User: This target site sets an awkward chemical problem. It combines strands whose backbones can pair with a binder, a small greasy and aromatic patch, and charged side chains of both signs close by. A binder has to satisfy all of these at once. The target is the 50S ribosomal protein L24 from Candidatus Bathyarchaeota archaeon, perhaps only one domain of it, and the starting binder is a nanobody.

Target sequence: MVNERHLAYKSSSVHLSRELRAKYGFRSLPVRTGDRVLIIRGDYKGVEGDVSRVDRNRGRIYVSGVYRENARGEQRLVPIPLNSVILVKIDEKDKWRQRIIERKRKAVKEASESGA

Starting nanobody sequence: QVQLQESGGGLVQAGGSLRLSCAASGSIDSDDAMGWYRQAPGKEREFVAGISRKRLLVYADSVKGRFTISRDNAKNTVYLQMNSLKPEDTAVYYCAVALSFELLWGPGEDELGAYWGQGTQVTVSS

Here is the predicted structure of the unmutated complex.
Amino acid sequence: MVNERHLAYKSSSVHLSRELRAKYGFRSLPVRTGDRVLIIRGDYKGVEGDVSRVDRNRGRIYVSGVYRENARGEQRLVPIPLNSVILVKIDEKDKWRQRIIERKRKAVKEASESGA
Amino acid sequence: QVQLQESGGGLVQAGGSLRLSCAASGSIDSDDAMGWYRQAPGKEREFVAGISRKRLLVYADSVKGRFTISRDNAKNTVYLQMNSLKPEDTAVYYCAVALSFELLWGPGEDELGAYWGQGTQVTVSS
Repeated sequence: MVNERHLAYKSSSVHLSRELRAKYGFRSLPVRTGDRVLIIRGDYKGVEGDVSRVDRNRGRIYVSGVYRENARGEQRLVPIPLNSVILVKIDEKDKWRQRIIERKRKAVKEASESGA
Repeated sequence: QVQLQESGGGLVQAGGSLRLSCAASGSIDSDDAMGWYRQAPGKEREFVAGISRKRLLVYADSVKGRFTISRDNAKNTVYLQMNSLKPEDTAVYYCAVALSFELLWGPGEDELGAYWGQGTQVTVSS
């Protein structure tokens, strides 16, 4: 008997850097506050920073230290599209995140072993 | 040709504030950027903060929440408000102007289309 998994968990997945893919074995992960990203396209290309907020409905993240000044002179965090960043450090502080990472790593390992 | 005039450096007690300013004569590009680097004794020069003519901003991790960069485009002048100063903020602070925003930050960017001021000493005593 096959249990139906919650299929729809994925709204904010971001690709891992080459270094992280080598370390973890999978290619993407839902981004969260506390992760560190590198911006790879747009006006802020080349900036690396911590994720301070995630807007999953709009597919946007906010990167600490990355701002735009509005017409009133107020500095506001800039929404960055998910496809404009890659993960360079993964926050593994809580158990829910750890289980997601473990599950993905195990699934990749099992697929590799059965293909061998 | 760009000439940079810096002011506002000095000696201040920990927890205090300073405001640096840097006026640039001339402009290289409509997307030029101005900002600040610093170099403490025995350390490499590091990016502090940058702001483009189009009001795009980046802060280094070490100064966010304490320092605020601003720019007056009409005067071609950049300011750095430094609050809650710590002894580790002691450094020579350099004003920089770059051809574009992305050229202002990151290691090694100071050779490519960037102009530098003479530097102003900031000393934070404990």

How does the starting design meet the site?

Model: Mostly through CDR2. Binder residues R55, L57 and Y59 pair backbone to backbone with target residues E69, Y67 and G65. Between them, binder L56 and V58 reach the target's Y44, as do F101 and W105 from CDR3. Numbering simply runs along each chain, so it isn't a standard antibody scheme. Everything here, poses and outcomes alike, comes from a structure prediction model; no assay has measured any of it.

User: Take a first mutant with three mutations, V58N, Y59L and W105Y. What is at stake?

Model: V58 and W105 both pack on the target's Y44 and V47. Y59 pairs with G65, packs on Y67 and Q75, and hydrogen-bonds to Q75. Predicted affinity is much lower, so the parent sequence stays as it is. The model finds no reliable placement for the new side chains. A likely factor is polar N58 facing a greasy patch, but the three mutations can't be separated here.

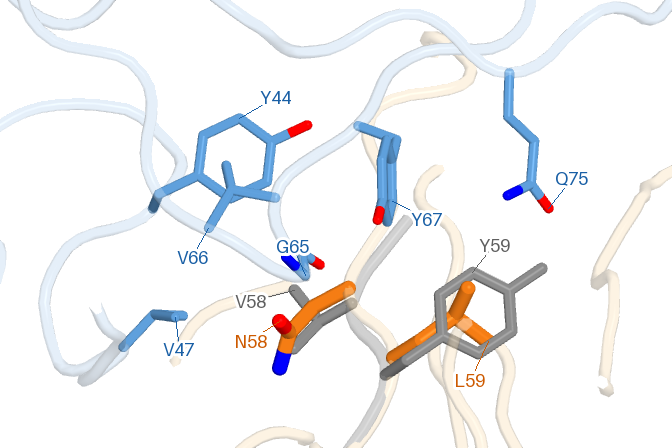
Close-up of V58N and Y59L, old side chains gray and new ones orange, with target residues Y44, V47, G65, V66, Y67 and Q75 in blue. These views use one predicted model apiece and draw its polar contacts as dashes; some don't hold up in repeat predictions, and the text doesn't count them.

User: Next, L56A, W105Y and G106N together?

Model: L56 packs on the target's D43, Y44 and R68, W105 packs on Y44 and V47, and G106 has no steady contact. Predicted binding is improved, and this mutant becomes the parent sequence. A56 keeps only Y44, Y105 now packs on G46 and V47, and the N106 side chain hydrogen-bonds to the backbone of G46. Binder E102 also comes to rest on K45, an opposite charge. The new polar and charged contacts may help, though no single mutation can claim the gain.

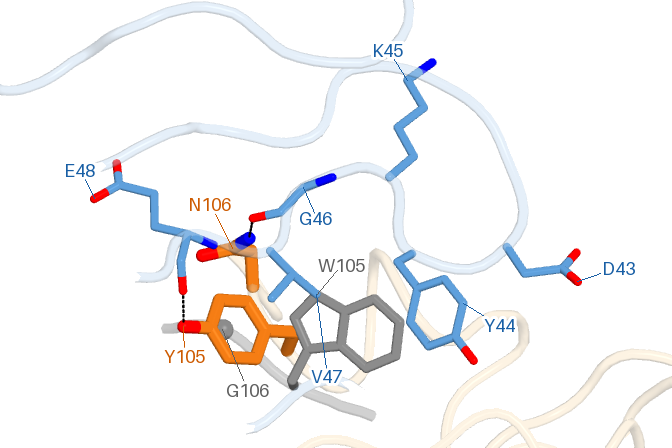
Close-up of W105Y and G106N beside target residues D43, Y44, K45, G46, V47 and E48.

User: A56 is now small. What about A56F?

Model: A56 touches only the target's Y44. With phenylalanine there, predicted affinity is much lower, and the parent sequence is kept. Yet F56 packs on D43, Y44 and R68, the same three residues that leucine touched in the starting design. The contacts therefore don't explain the loss; the ring's bulk may be poorly tolerated.

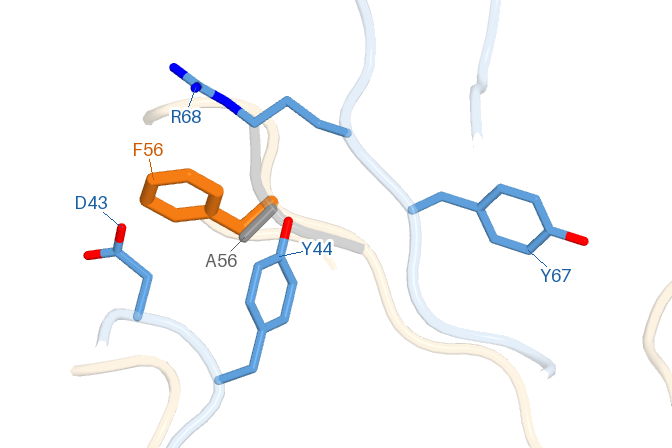
Close-up of A56F beside target residues D43, Y44, Y67 and R68.

User: And Y59G, F101L and E102Y in one mutant?

Model: Y59 pairs with the target's G65, packs on Y67 and Q75, and hydrogen-bonds to Q75. F101 only grazes D43 and V47, while E102 lies against K45. The result is a large predicted loss, and the mutations are dropped. None of the three new residues is placed reliably. Glycine has no side chain to replace what Y59 offers, and E102Y removes a negative charge near a lysine, but the shares of blame are unknown.

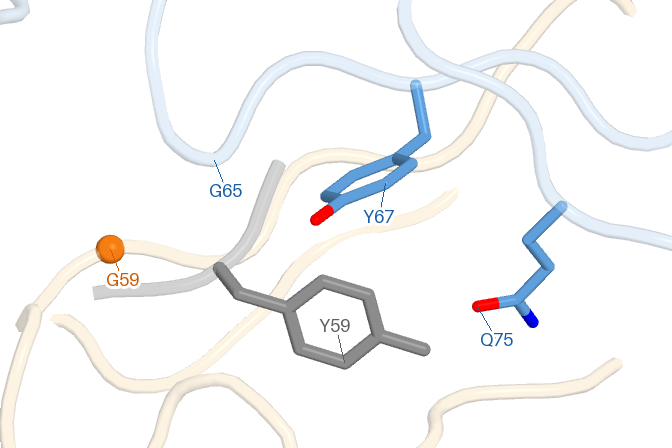
Close-up of Y59G, laid onto the parent sequence's pose, with target residues G65, Y67 and Q75.

User: How about a subtle one, L57I?

Model: L57 pairs with the backbone of the target's Y67 and packs on Y67, R68, E69 and Q75. Predicted binding is essentially unchanged, so leucine remains in the parent sequence. I57 keeps the backbone pairing and the packing on Y67 and Q75, but leaves R68 and E69. The two side chains are similar in size and greasiness, which fits the flat result.

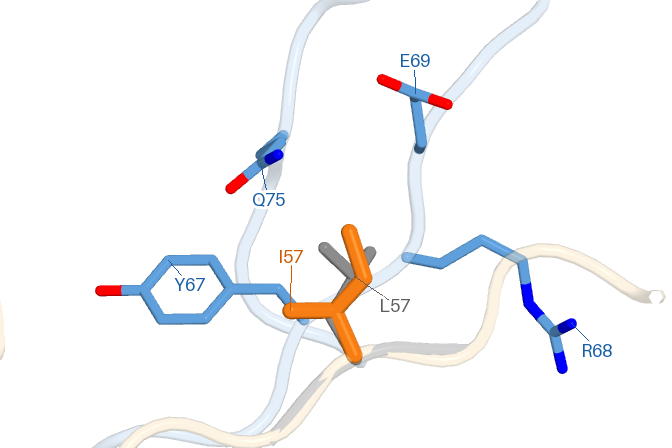
Close-up of L57I beside target residues Y67, R68, E69 and Q75.

User: What does L99R do, in CDR3?

Model: L99 makes no steady contact with the target. Even so, predicted affinity is higher, and R99 joins the parent sequence. The arginine makes no steady contact either, so the interface offers no explanation for the gain.

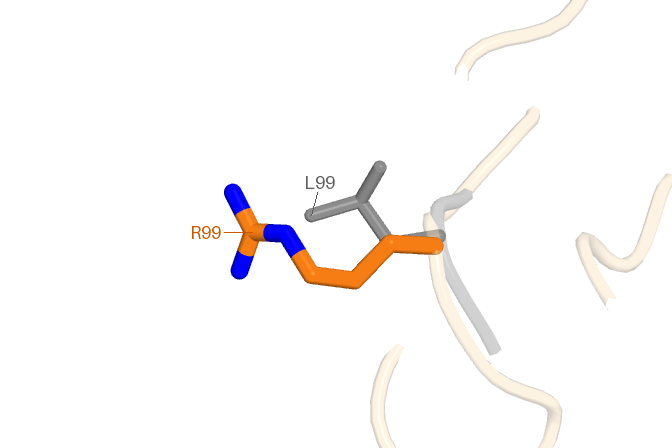
Close-up of L99R, with no target residue close enough to be drawn.

User: Now F101K, Y105K and N106T together?

Model: F101 lightly touches the target's D43, Y105 packs on G46 and V47, and the N106 side chain bonds to the G46 backbone. Predicted affinity is lower, and the parent sequence stands. K101 makes only slight contact with G42, D43 and K45, while K105 and T106 hold nothing steadily. E102 also leaves K45. Binder D61 gains a salt bridge with R36, but that doesn't make up the difference. Swapping an aromatic ring for a charged chain beside V47 is a plausible cause, though not an isolated one.

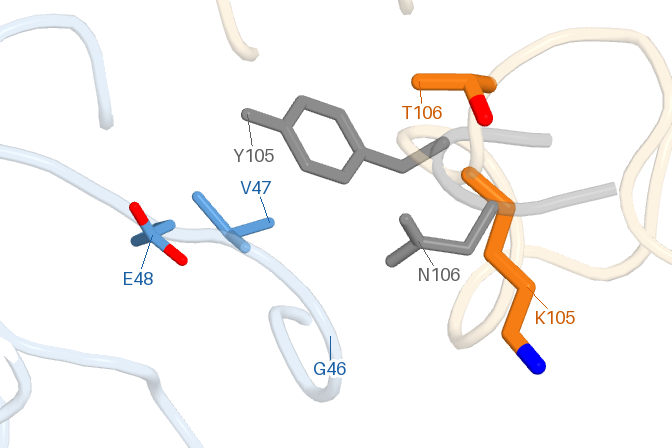
Close-up of Y105K and N106T beside target residues G46, V47 and E48.

User: Back to position 57, with L57M?

Model: L57 still has its backbone pairing with the target's Y67 and its packing on Y67, R68, E69 and Q75. This mutant shows a predicted loss, and leucine is kept. M57 retains every one of those contacts, but neighboring R55 loses its backbone pairing with E69. Methionine's more flexible chain may suit this paired stretch less well.

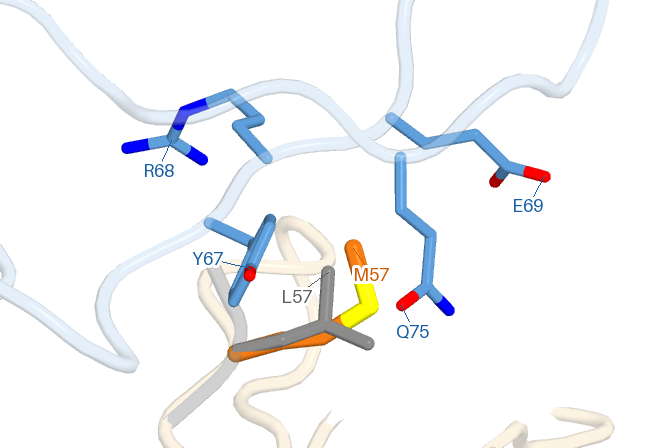
Close-up of L57M beside target residues Y67, R68, E69 and Q75.

User: And A56P?

Model: A56 packs on the target's Y44, between two residues that pair with the target's backbone. Predicted affinity is much lower, so alanine stays. The model no longer places this residue with confidence. Proline restricts the backbone, which probably disturbs the pairing on either side.

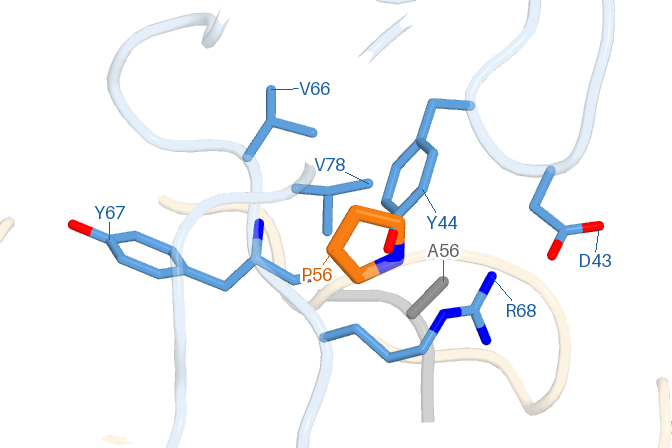
Close-up of A56P, laid onto the parent sequence's pose, with target residues D43, Y44, V66, Y67, R68 and V78.

User: What if L57M comes with Y59N and E102W?

Model: L57 and Y59 pair with the target's Y67 and G65. L57 also packs on Y67, R68, E69 and Q75; Y59 packs on Y67 and Q75 and hydrogen-bonds to Q75; E102 lies on K45. Predicted binding is greatly reduced, and the parent sequence is unchanged. Both backbone pairings survive, but N59 loses Q75 and W102 shifts to G46. Binder K54 and R55 also lose their bonds to R68 and E69. L57M alone already lowers predicted affinity, so the larger drop suggests that Y59N, E102W or both add to the harm.

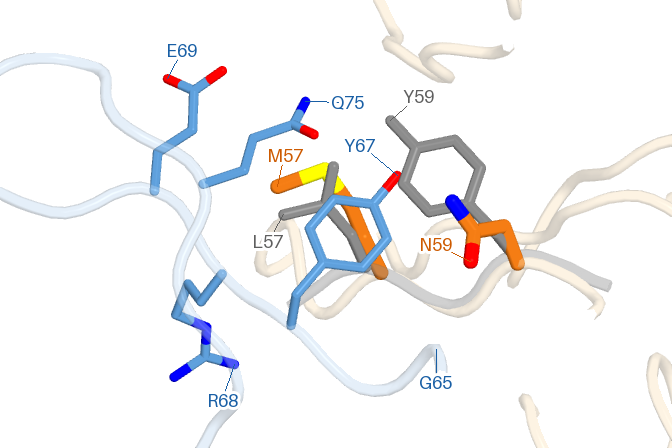
Close-up of L57M and Y59N beside target residues G65, Y67, R68, E69 and Q75.

User: And L57M with Y105I and N106S?

Model: L57 has the contacts just described, Y105 packs on the target's G46 and V47, and N106 bonds to the G46 backbone. Predicted affinity is lower, and none of the three is adopted. M57 keeps its contacts while R55 again loses its pairing with E69. I105 only skims G46 and V47, and S106 makes no steady contact. Since L57M can lower the prediction by itself, the other two can't be judged.

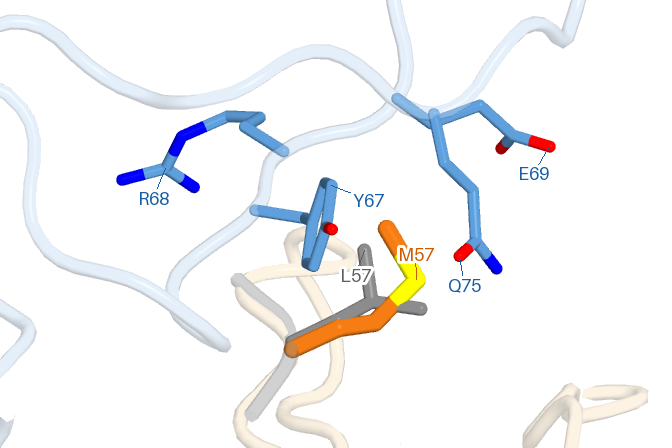
Close-up of L57M beside target residues Y67, R68, E69 and Q75.

User: Then test position 106 alone, with N106K?

Model: The N106 side chain hydrogen-bonds to the backbone of the target's G46. Predicted binding is unchanged, and asparagine is retained. K106 has no steady contact, so the lost hydrogen bond seems to count for little in the prediction.

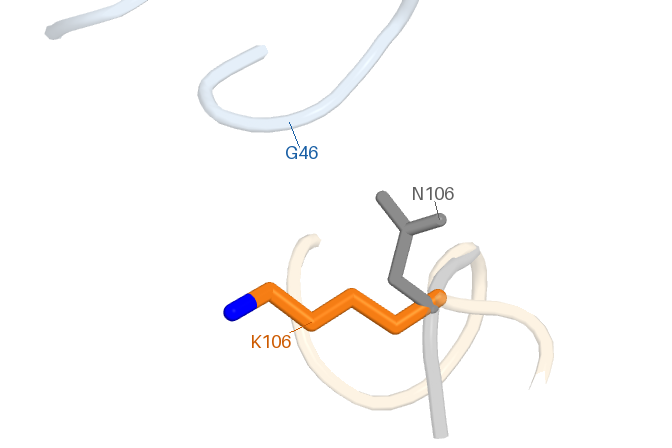
Close-up of N106K beside target residue G46.

User: What about trimming V58 with V58A?

Model: V58 packs on the target's Y44 and V47. Predicted affinity is lower, and valine stays. A58 barely reaches V47 and G65, L57 no longer packs on R68 or E69, and Y59 stops packing on Q75. D61 gains its salt bridge with R36, again without rescuing the mutant. Alanine is probably too small to fill the greasy contact.

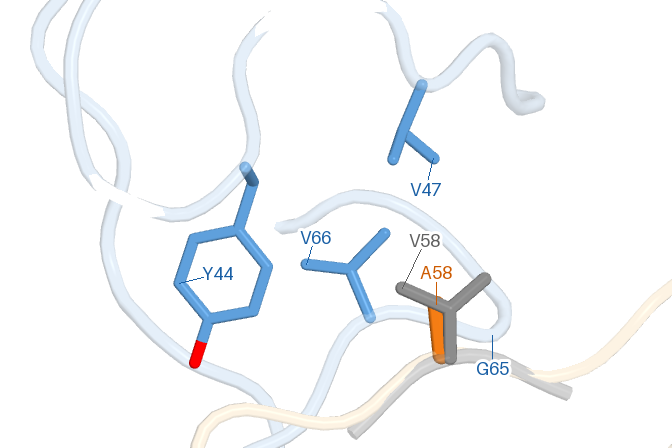
Close-up of V58A beside target residues Y44, V47, G65 and V66.

User: Try L57I again, now that R99 is present?

Model: L57 makes the same contacts with the target's Y67, R68, E69 and Q75 as before. This time predicted affinity is higher, and I57 enters the parent sequence. It again keeps the pairing with Y67 and the packing on Y67 and Q75, while Y59 stops packing on Q75. The contacts don't account for the gain. The earlier result was flat, so the benefit may depend on R99 or simply be uncertain.

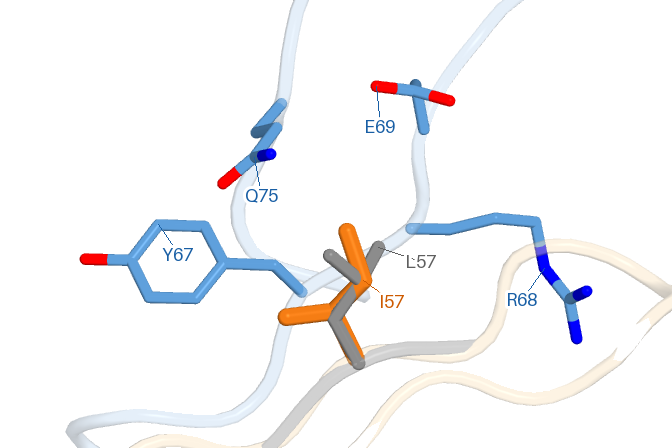
Close-up of L57I, in the parent sequence carrying R99, beside target residues Y67, R68, E69 and Q75.

User: And R55G?

Model: R55 pairs with the backbone of the target's E69, packs on it and forms a salt bridge with it. The mutant has lower predicted affinity, so arginine is kept. G55 retains only the backbone pairing. Losing a positive charge beside a glutamate is the likely reason.

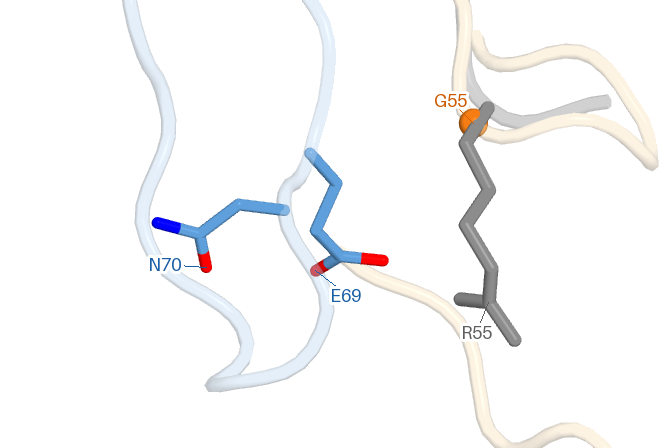
Close-up of R55G beside target residues E69 and N70.

User: What about V58Q?

Model: V58 packs on the target's Y44 and V47. Predicted affinity is much lower, and valine remains. Q58 still packs on V47 but loses Y44. Its polar amide probably suits this greasy spot poorly.

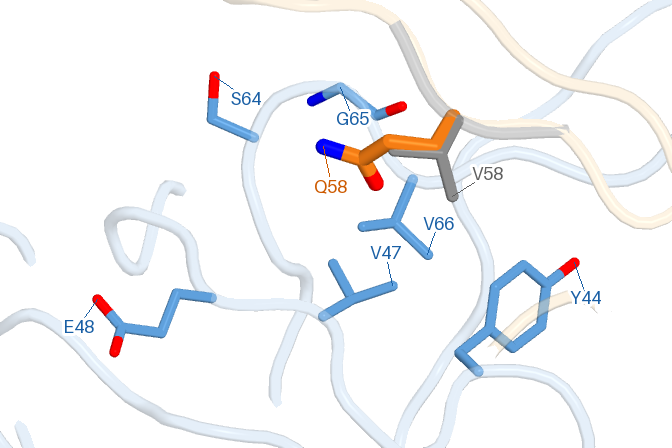
Close-up of V58Q beside target residues Y44, V47, E48, S64, G65 and V66.

User: Which sequence does that leave as the best?

Model: The parent sequence now carries L56A, L57I, L99R, W105Y and G106N, and its predicted affinity is much higher than the starting design's.

Final sequence: QVQLQESGGGLVQAGGSLRLSCAASGSIDSDDAMGWYRQAPGKEREFVAGISRKRAIVYADSVKGRFTISRDNAKNTVYLQMNSLKPEDTAVYYCAVARSFELLYNPGEDELGAYWGQGTQVTVSS

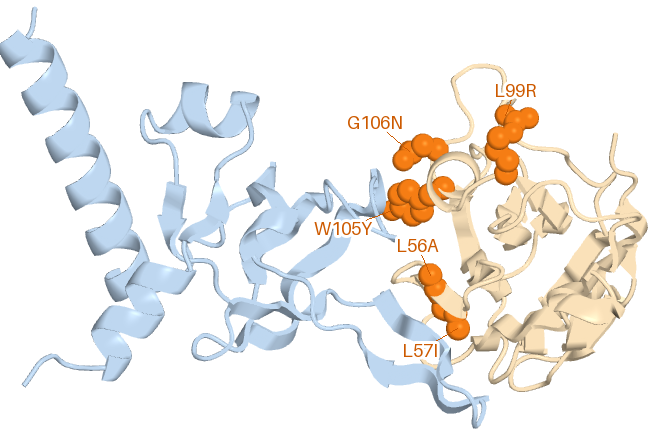
The whole final complex, with the target in pale blue, the binder in pale orange and the side chains that differ from the start as orange spheres.

User: So what does this target want from a binder?

Model: The predictions favor a CDR2 that pairs along the target's G65, Y67 and E69, with each side chain matched to its neighbors. Position 55 wants a positive charge for E69. Position 56 wants to stay small: phenylalanine and proline both cost a great deal. Position 57 suits a branched aliphatic residue; isoleucine is neutral or better, while methionine alone is worse. Position 58 wants valine against Y44 and V47, since alanine is too little and glutamine fares worse still.

Tyrosine looks valuable at 59, where every mutant that replaces it does much worse, but always alongside other mutations. In CDR3, tyrosine at 105 fits the patch at G46 and V47, though its value is never isolated either. E102 sits sensibly near K45, with the same caveat. Position 106 is forgiving, at least of lysine, and R99 helps for reasons the contacts don't show.

What to avoid is polarity or lost bulk at 58, added bulk or proline at 56, and counting contacts as if each were a gain. F56 touches more of the target than A56 and is still predicted to bind far worse.